Reading a minibinder interface, one side chain at a time

The surface this binder covers is mostly helical, a patch where greasy side chains and small alanines lie among charged and polar groups, including several arginines. It belongs to a PD(D/E)XK endonuclease domain-containing protein from Natrialbaceae.

The target sequence, which may be one domain of that protein: MSDRTTWYESLNEPQKRGQATEAIIRSAFVLRDVPVLVPAYDNEPYDLVVEIAGKFLRIQCKTAYQKSEGTVAFETVSTRRRGDGYDRTGYDGRAEYFAVYDPINDNRYLGPVSEAATGKMEIRFRDSANGQHAGINWAKEYLFDKRLAALRP

The starting minibinder, 67 residues long: DLERLERILARIFTIEFALKNPAKLSSEEADEDRRFLEETIRTVPGADALRHARQLLAVLREVRRRQ

Computed backbone of the complex, before any changes:
Amino acid sequence: MSDRTTWYESLNEPQKRGQATEAIIRSAFVLRDVPVLVPAYDNEPYDLVVEIAGKFLRIQCKTAYQKSEGTVAFETVSTRRRGDGYDRTGYDGRAEYFAVYDPINDNRYLGPVSEAATGKMEIRFRDSANGQHAGINWAKEYLFDKRLAALRP
Amino acid sequence: DLERLERILARIFTIEFALKNPAKLSSEEADEDRRFLEETIRTVPGADALRHARQLLAVLREVRRRQ
């Protein structure tokens, strides 16, 4: 385990873990010379705005969880209370990218909201036991550094 | 190296988040954060990182004084 995952696992409250995820993503952008703007209040559907290649892109930070032995997943909708139920709203038109911290593998991913499946997105980091390859979101294709490099040609 | 600096900066940002609501910060957490900031200021070169860490340290010391 890396020092970052050890520190992250010592956080025992979901709010603290969510804040740590945002801090990890912000530090990744800042140290790669990407300007980061943070909303003044915690009432926007996105956590950060970054400036890349002259564009301002709204970023929603997510924490991945282990879905199966070889996959992690993160939620691609927000949940709000409505009456005695819940509304689930996507991020299309409200954010351009998900930036994901994966504490299982100590990876960061960056992916467009438009490529994410409705509800949740699964990212595979190990070959499937049944050999399935079609429709798979491979971790190596979403790595933060690889996707950021593609945005700054 | 970049990975080490990234971990340090993430910790600094996490302390920043915690200080938005300092009443929820226990004495133990405040001491732990203070020690981390003091070590960072002592060992990591860089004017911008030091400025942010010094600002947070000043706030943490005030919180502790009130406890």
């Amino acid at each position: 385990m890396s020092d970052r995952t050890t520190w992250y696992e010592s956080l025992n409250e979901p709010q603290k873990r969510g804040q740590a995820t945002e801090a990890i993503i912000r530090s990744a952008f800042v140290l790669r010379d990407v300007p980061v703007l943070v909303p003044a209040y915690d009432n926007e559907p996105y956590d950060l705005v970054v400036e890349i290649a002259g564009k301002f892109l709204r970023i929603q930070c997510k924490t991945a969880y282990q879905k199966s032995e070889g996959t992690v997943a993160f939620e691609t909708v927000s949940t709000r209370r409505r009456g005695d139920g819940y509304d689930r709203t996507g991020y299309d038109g409200r954010a351009e990218y998900f930036a994901v911290y994966d504490p299982i593998n100590d990876n960061r991913y960056l992916g467009p909201v438009s490529e994410a499946a409705t509800g949740k997105m699964e990212i595979r980091f190990r070959d499937s036991a049944n050999g399935q390859h079609a429709g798979i979101n491979w971790a190596k294709e979403y790595l933060f550094d690889k996707r950021l490099a593609a945005l700054r040609p | 190296d970049l990975e080490r600096l990234e971990r340090i900066l993430a910790r600094i940002f996490t302390i920043e988040f915690a200080l938005k609501n300092p009443a929820k910060l226990s004495s133990e957490e405040a001491d732990e954060d203070r020690r981390f900031l003091e070590e960072t200021i002592r060992t990591v070169p860089g004017a911008d990182a030091l400025r942010h860490a010094r600002q947070l340290l000043a706030v943490l010391r005030e919180v502790r004084r009130r406890q």

The binder meets the target mainly through its first helix. Each round mutates the running best, producing a ranked series of variants. Every effect described here comes from a computer's assessment of a predicted complex, so neither structures nor outcomes are measured.

Q: Round 1 makes T14L in the binder's first helix. What happens when threonine becomes leucine?

A: The modelled interface improves. Threonine rests against target W7, while leucine keeps that contact and also reaches target Q19 and A20. A longer, nonpolar side chain probably covers this patch more fully. T14L enters the running best.

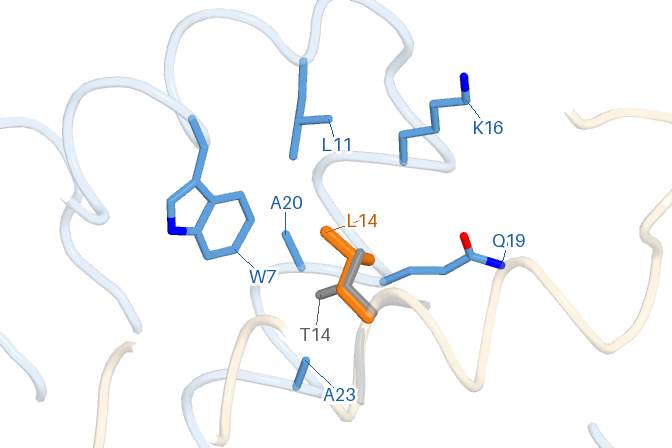
Binder T14L, with the old side chain in gray, the new one in orange, and target residues including W7, Q19 and A20 in blue. These views use one predicted model apiece and draw its polar contacts as dashes; the text goes by what most predictions agree on, which may be fewer bonds.

Q: One helical turn away, round 2 tries A10T. What does a hydroxyl-bearing branch do here?

A: The predicted effect is neutral. Alanine touches target I24, and threonine adds target A23 and hydrogen bonding to S27. Meanwhile, binder E6 loses its contacts with target S27 and A28, so gains and losses may cancel. Alanine stays.

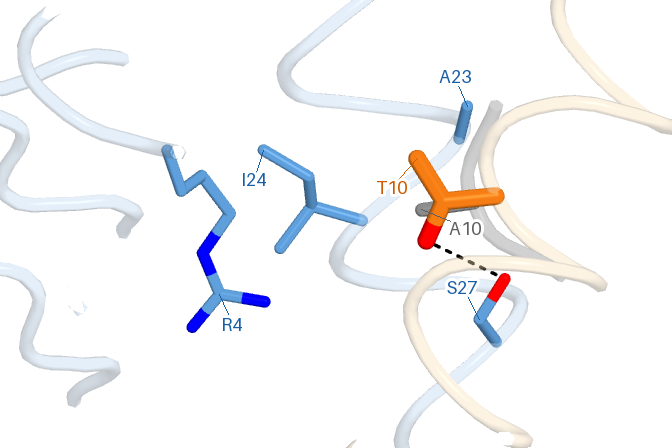
Binder A10T beside target A23, I24 and S27.

Q: Round 3 removes an aromatic ring farther along the first helix with F17A. How does the design fare?

A: The modelled interface holds about level. Phenylalanine lies against target Q19, E22 and A23, whereas alanine makes no lasting contact. The ring's packing appears dispensable, but with nothing gained, the running best keeps F17.

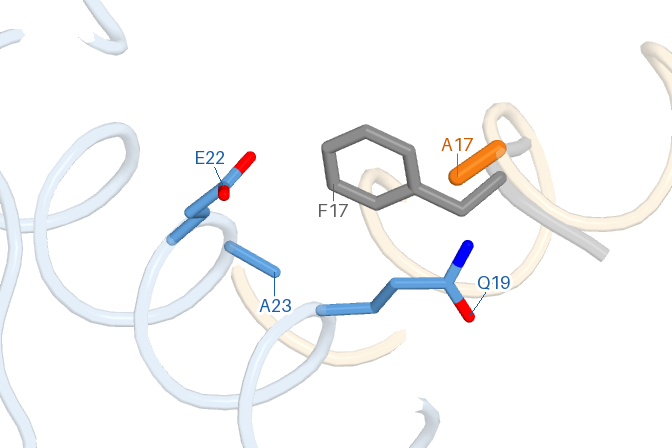
Binder F17A opposite target Q19, E22 and A23.

Q: Round 4 puts proline at the same position. What comes of F17P?

A: The predicted effect is negative. The binder can no longer be placed reliably on the target, so there are no new contacts to read. Proline lacks the backbone NH that a helix uses for hydrogen bonding, and it may distort the binding helix. The mutation is dropped.

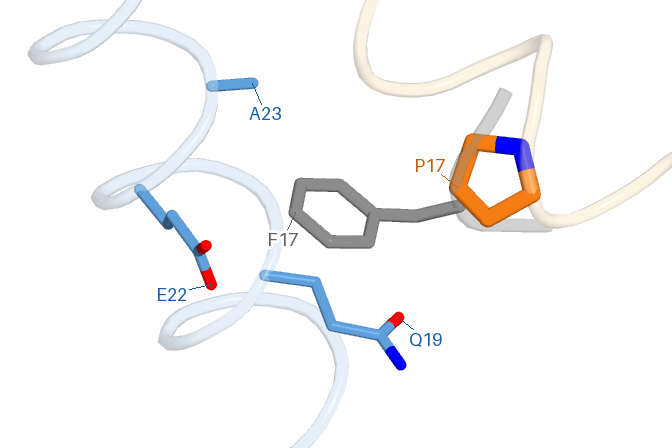
Binder F17P, shown with target Q19, E22 and A23.

Q: Round 5 returns to binder position 14 with L14W. What does a much larger side chain do?

A: It leaves the modelled interface about where it was. Tryptophan retains leucine's contacts with target W7, Q19 and A20 and adds target L11. Leucine perhaps already supplies most of the useful nonpolar coverage, and it remains in place.

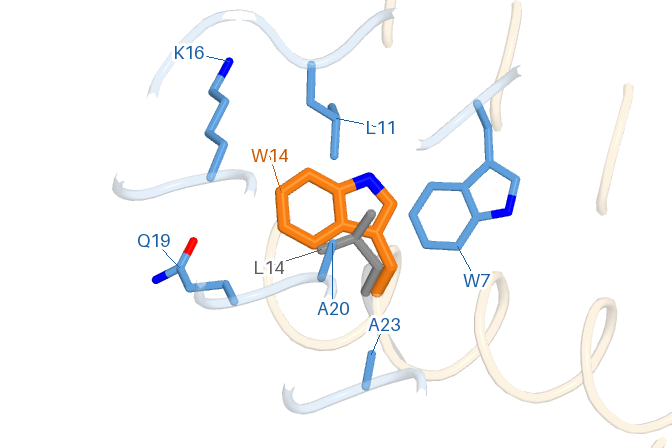
Binder L14W among target W7, L11, Q19 and A20.

Q: In round 6, F17L exchanges the binder's ring for a branched hydrocarbon. What follows?

A: The predicted effect is neutral. Leucine touches target Q19 but gives up E22 and A23. As with alanine, reduced packing here seems to cost little. The running best is unchanged.

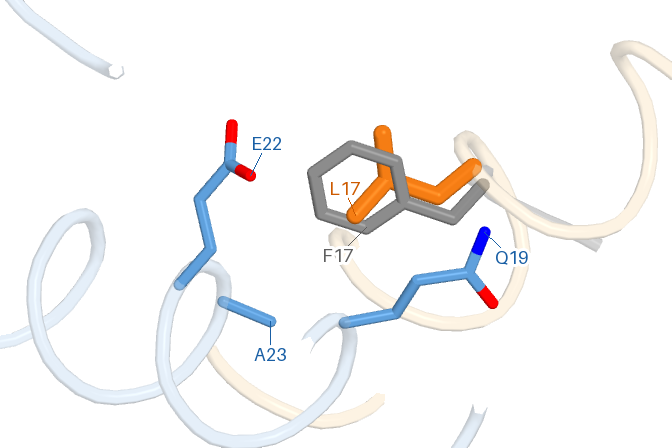
Binder F17L near target Q19, E22 and A23.

Q: Round 7 makes R7A, early in the first helix. How does removing a positive charge play out?

A: The modelled interface improves. Arginine forms a salt bridge with target D106, while alanine sits against target R4 instead. One possible reading is that a long, positive side chain near R4 costs more than its salt bridge returns. R7A is carried forward with T14L.

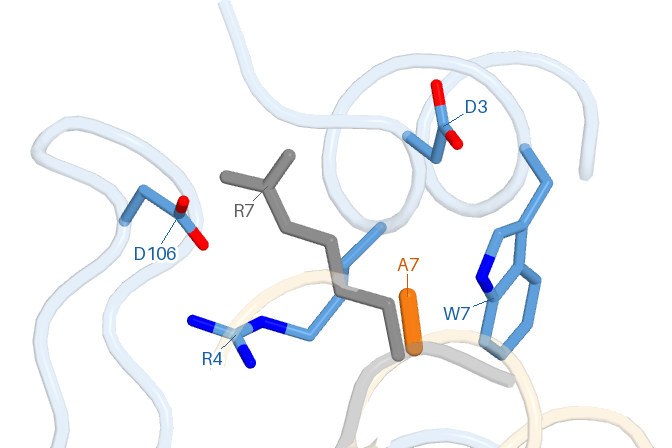
Binder R7A with target D3, R4, W7 and D106.

Q: Round 8 makes A10T on a binder that now carries R7A. What is the result in this setting?

A: This time the predicted effect is negative. Threonine keeps alanine's contacts with target W7 and I24, adds A23 and hydrogen bonds to S27. Binder E6 again loses its backbone hydrogen bond to target S27. The trade resembles that of round 2, so the contacts do not explain the different outcome. Alanine is retained.

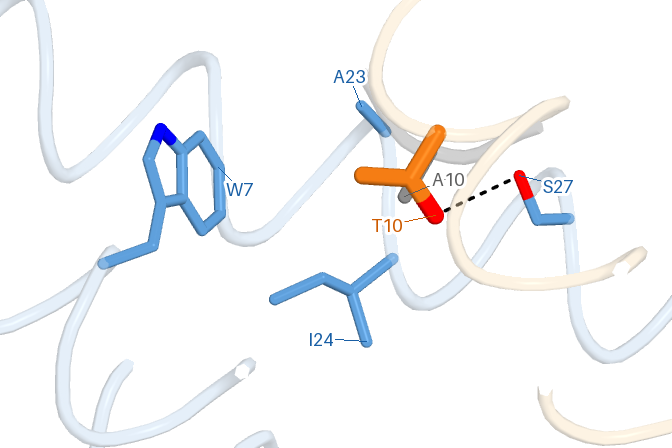
Binder A10T amid target W7, A23, I24 and S27.

Q: Round 9 tests F13N, midway along the first helix. What happens when a small amide replaces the ring?

A: The modelled interface deteriorates. Phenylalanine spans target A23, R26, S27 and V30, whereas asparagine reaches only A23, touching it and hydrogen bonding to its backbone. That bond apparently cannot replace broad nonpolar coverage, and the binder keeps F13.

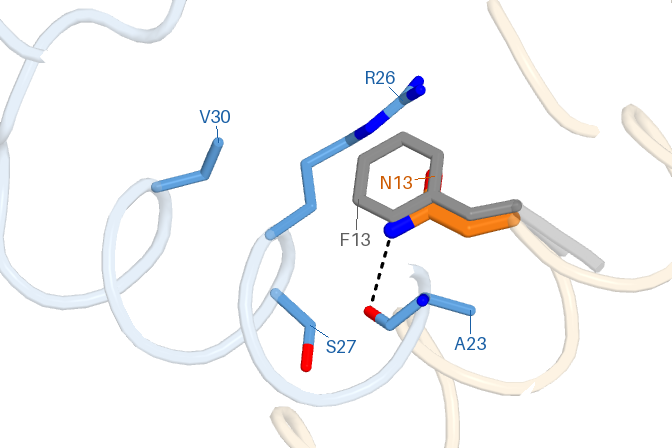
Binder F13N facing target A23, R26, S27 and V30.

Q: Round 10 moves to the loop before the binder's third helix. What does G46N do?

A: The predicted effect is strongly positive. Glycine has no stable contact with the target, and asparagine only grazes target L31, although binder L5 now also settles against L31. Such modest changes hardly explain so large a gain. Replacing a flexible glycine may steady the loop or shift how the helices sit. G46N joins the running best.

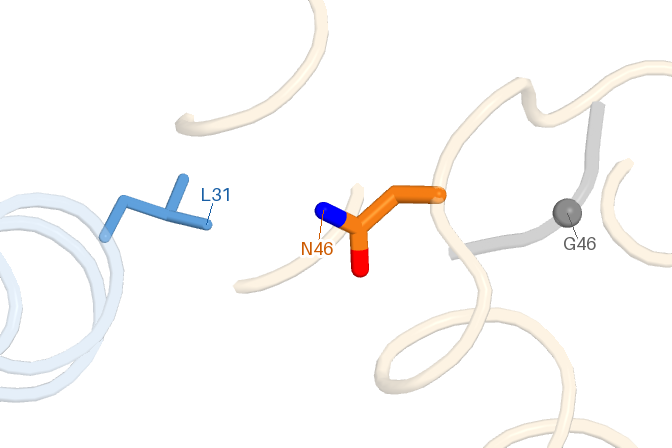
Binder G46N near target L31, with the old binder overlaid on the new pose.

Q: Round 11 gives binder position 17 a polar side chain. How does F17Q compare?

A: The modelled interface deteriorates. Phenylalanine now touches target Q19 and E22, and glutamine keeps only Q19. Elsewhere, binder E6 loses its salt bridge to target R4, and binder L14 parts from target L11. Since alanine and leucine are tolerated in earlier rounds, the polar amide or these knock-on losses are likelier causes than the missing ring. F17 stays.

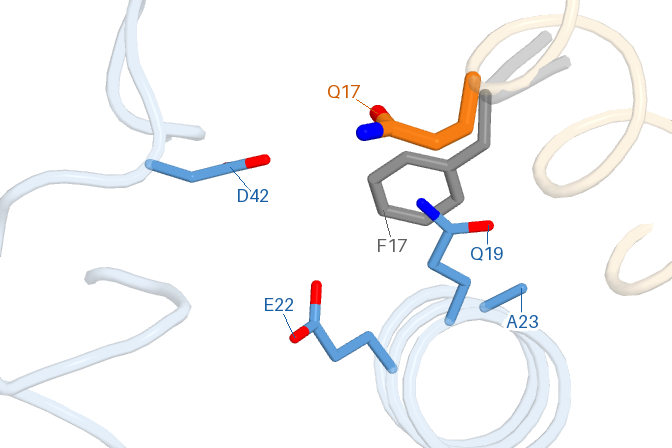
Binder F17Q alongside target Q19, E22, A23 and D42.

Q: Round 12 reverses a charge in the first helix with E6R. How does the interface respond?

A: The predicted effect is strongly negative. Glutamate forms salt bridges with target R4, R32 and R108. Arginine loses them all and brings its positive charge close to R4 and R108, while binder L9 loses contact with target S27 and V30. Repulsion in place of attraction probably outweighs both arginine's added packing and a new salt bridge from binder E3 to target R108. Glutamate is kept.

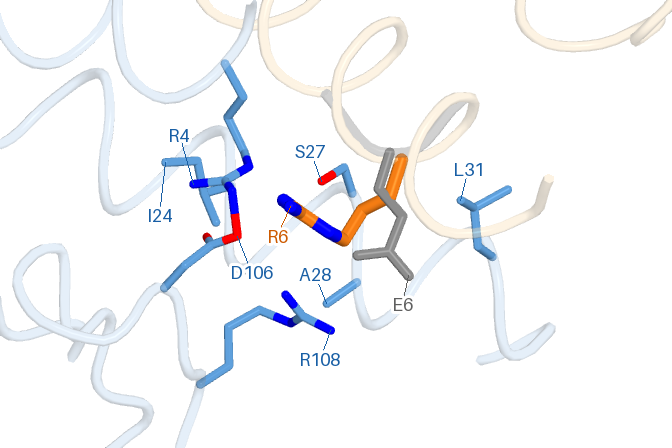
Binder E6R surrounded by target residues including R4, S27, L31 and R108.

Q: Round 13 places an acid at binder position 13. What is the effect of F13E?

A: The modelled interface deteriorates sharply. Phenylalanine covers target A23, R26, S27 and V30, but with glutamate the prediction finds no trustworthy arrangement of the complex. Although target R26 offers an opposite charge, losing the ring and burying a carboxylate are plausibly too costly. This fits the asparagine result, and the ring stays.

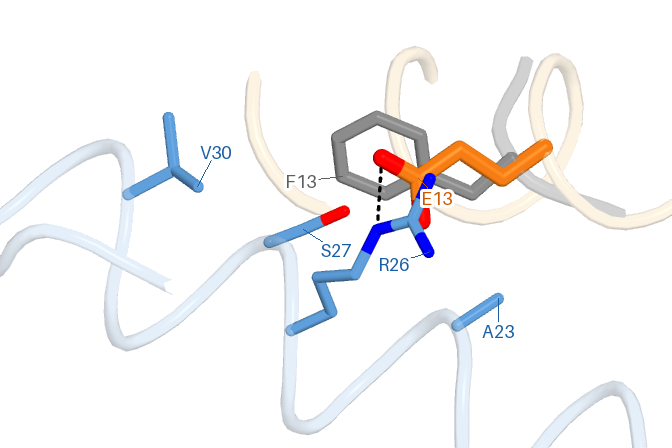
Binder F13E, shown with target A23, R26, S27 and V30.

Q: Round 14 pairs mutations in the first and third helices, A10T/A49V. What do they do together?

A: Their predicted effect is positive. Where binder A10 touches target W7 and I24, threonine touches A23 and I24 and hydrogen bonds to S27, again as binder E6 loses its own bond there. Binder A49 makes no steady contact, while valine brushes target L31. Neighbouring binder D48 comes to rest on target V30, despite approaching the like charge of target D33.

A10T alone is neutral or negative earlier, but those designs lack G46N, and A49V is never tested alone. The credit therefore belongs to the pair, and both enter the running best.

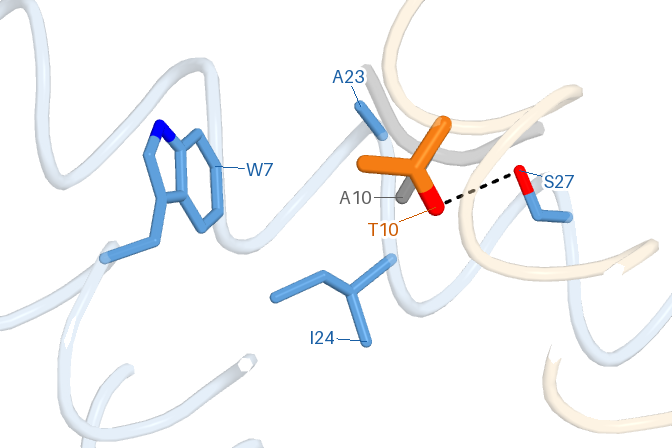
The A10T half of the binder's paired mutation, with target W7, A23, I24 and S27.

Q: Round 15 enlarges that third-helix valine with V49W. Where does this lead?

A: The modelled interface deteriorates. Tryptophan makes fuller contact with target L31 than valine does, but binder D48 moves away from target V30 and D33. The bulky ring may prop this end of the helix away from the surface. Valine remains.

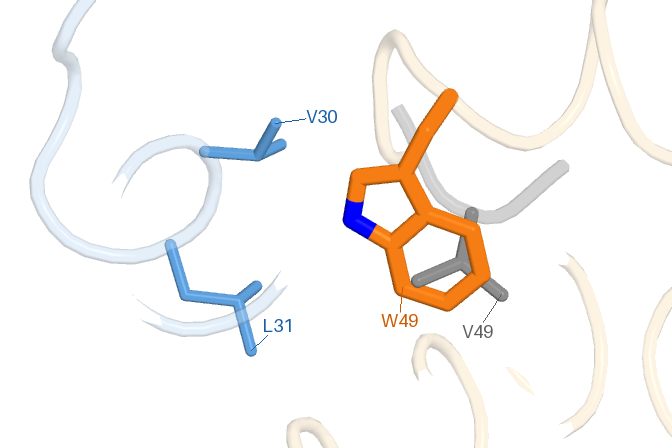
Binder V49W by target V30 and L31, with the old binder superimposed on the new pose.

Q: Round 16 shortens a side chain near the start of the first helix. What does L5A change?

A: The predicted effect is about neutral. Both leucine and alanine contact target L31, which suggests that side-chain length matters little here. The running best keeps leucine.

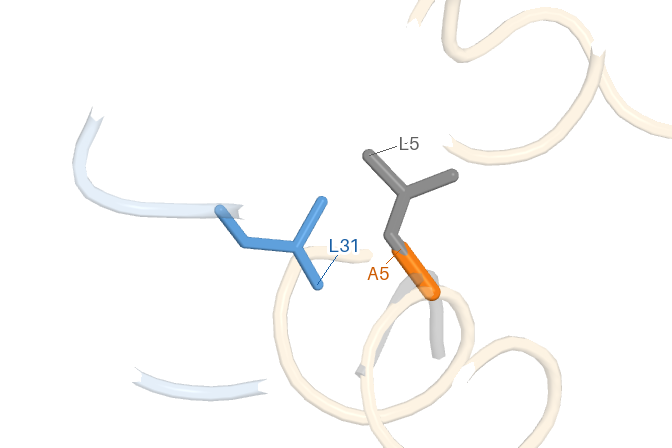
Binder L5A next to target L31.

The best design overall carries R7A/A10T/T14L/G46N/A49V. Its modelled interface is much improved over the start and is predicted with confidence.

Its sequence: DLERLEAILTRIFLIEFALKNPAKLSSEEADEDRRFLEETIRTVPNADVLRHARQLLAVLREVRRRQ

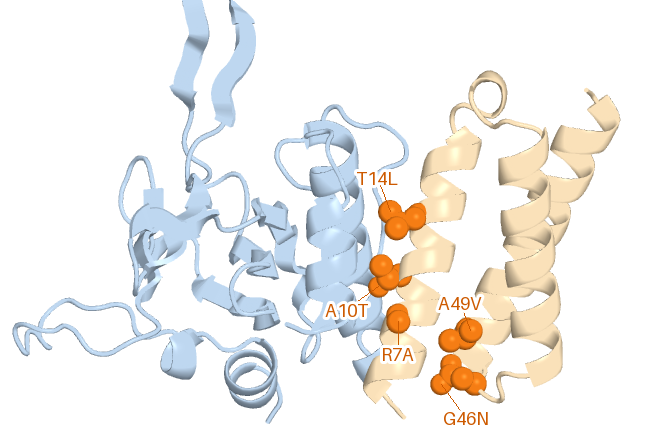
The whole final complex, with the target in pale blue, the binder in pale orange and side chains that differ from the start as orange spheres.

Against this target, the predictions favor an unbroken helix that combines matched charge with nonpolar coverage. The clearest preferences are glutamate at binder position 6, facing target R4, R32 and R108, and phenylalanine at position 13, lying over target A23, R26 and S27. Position 14 suits a sizeable hydrophobic side chain against target W7, with leucine doing as well as tryptophan. Binder L2 and L9 cover target L31, and binder E16 pairs with target R26, though none of these is varied.

Around that core, the predictions prefer alanine to arginine at binder position 7 and strongly prefer asparagine to glycine at 46. Threonine at 10 is favored only in the design that also has valine at 49. Position 5 tolerates alanine, and position 17 tolerates alanine or leucine. The choices to avoid, on these predictions, are a positive charge at 6, a small polar or acidic side chain at 13, proline or glutamine at 17, and the bulk of tryptophan at 49.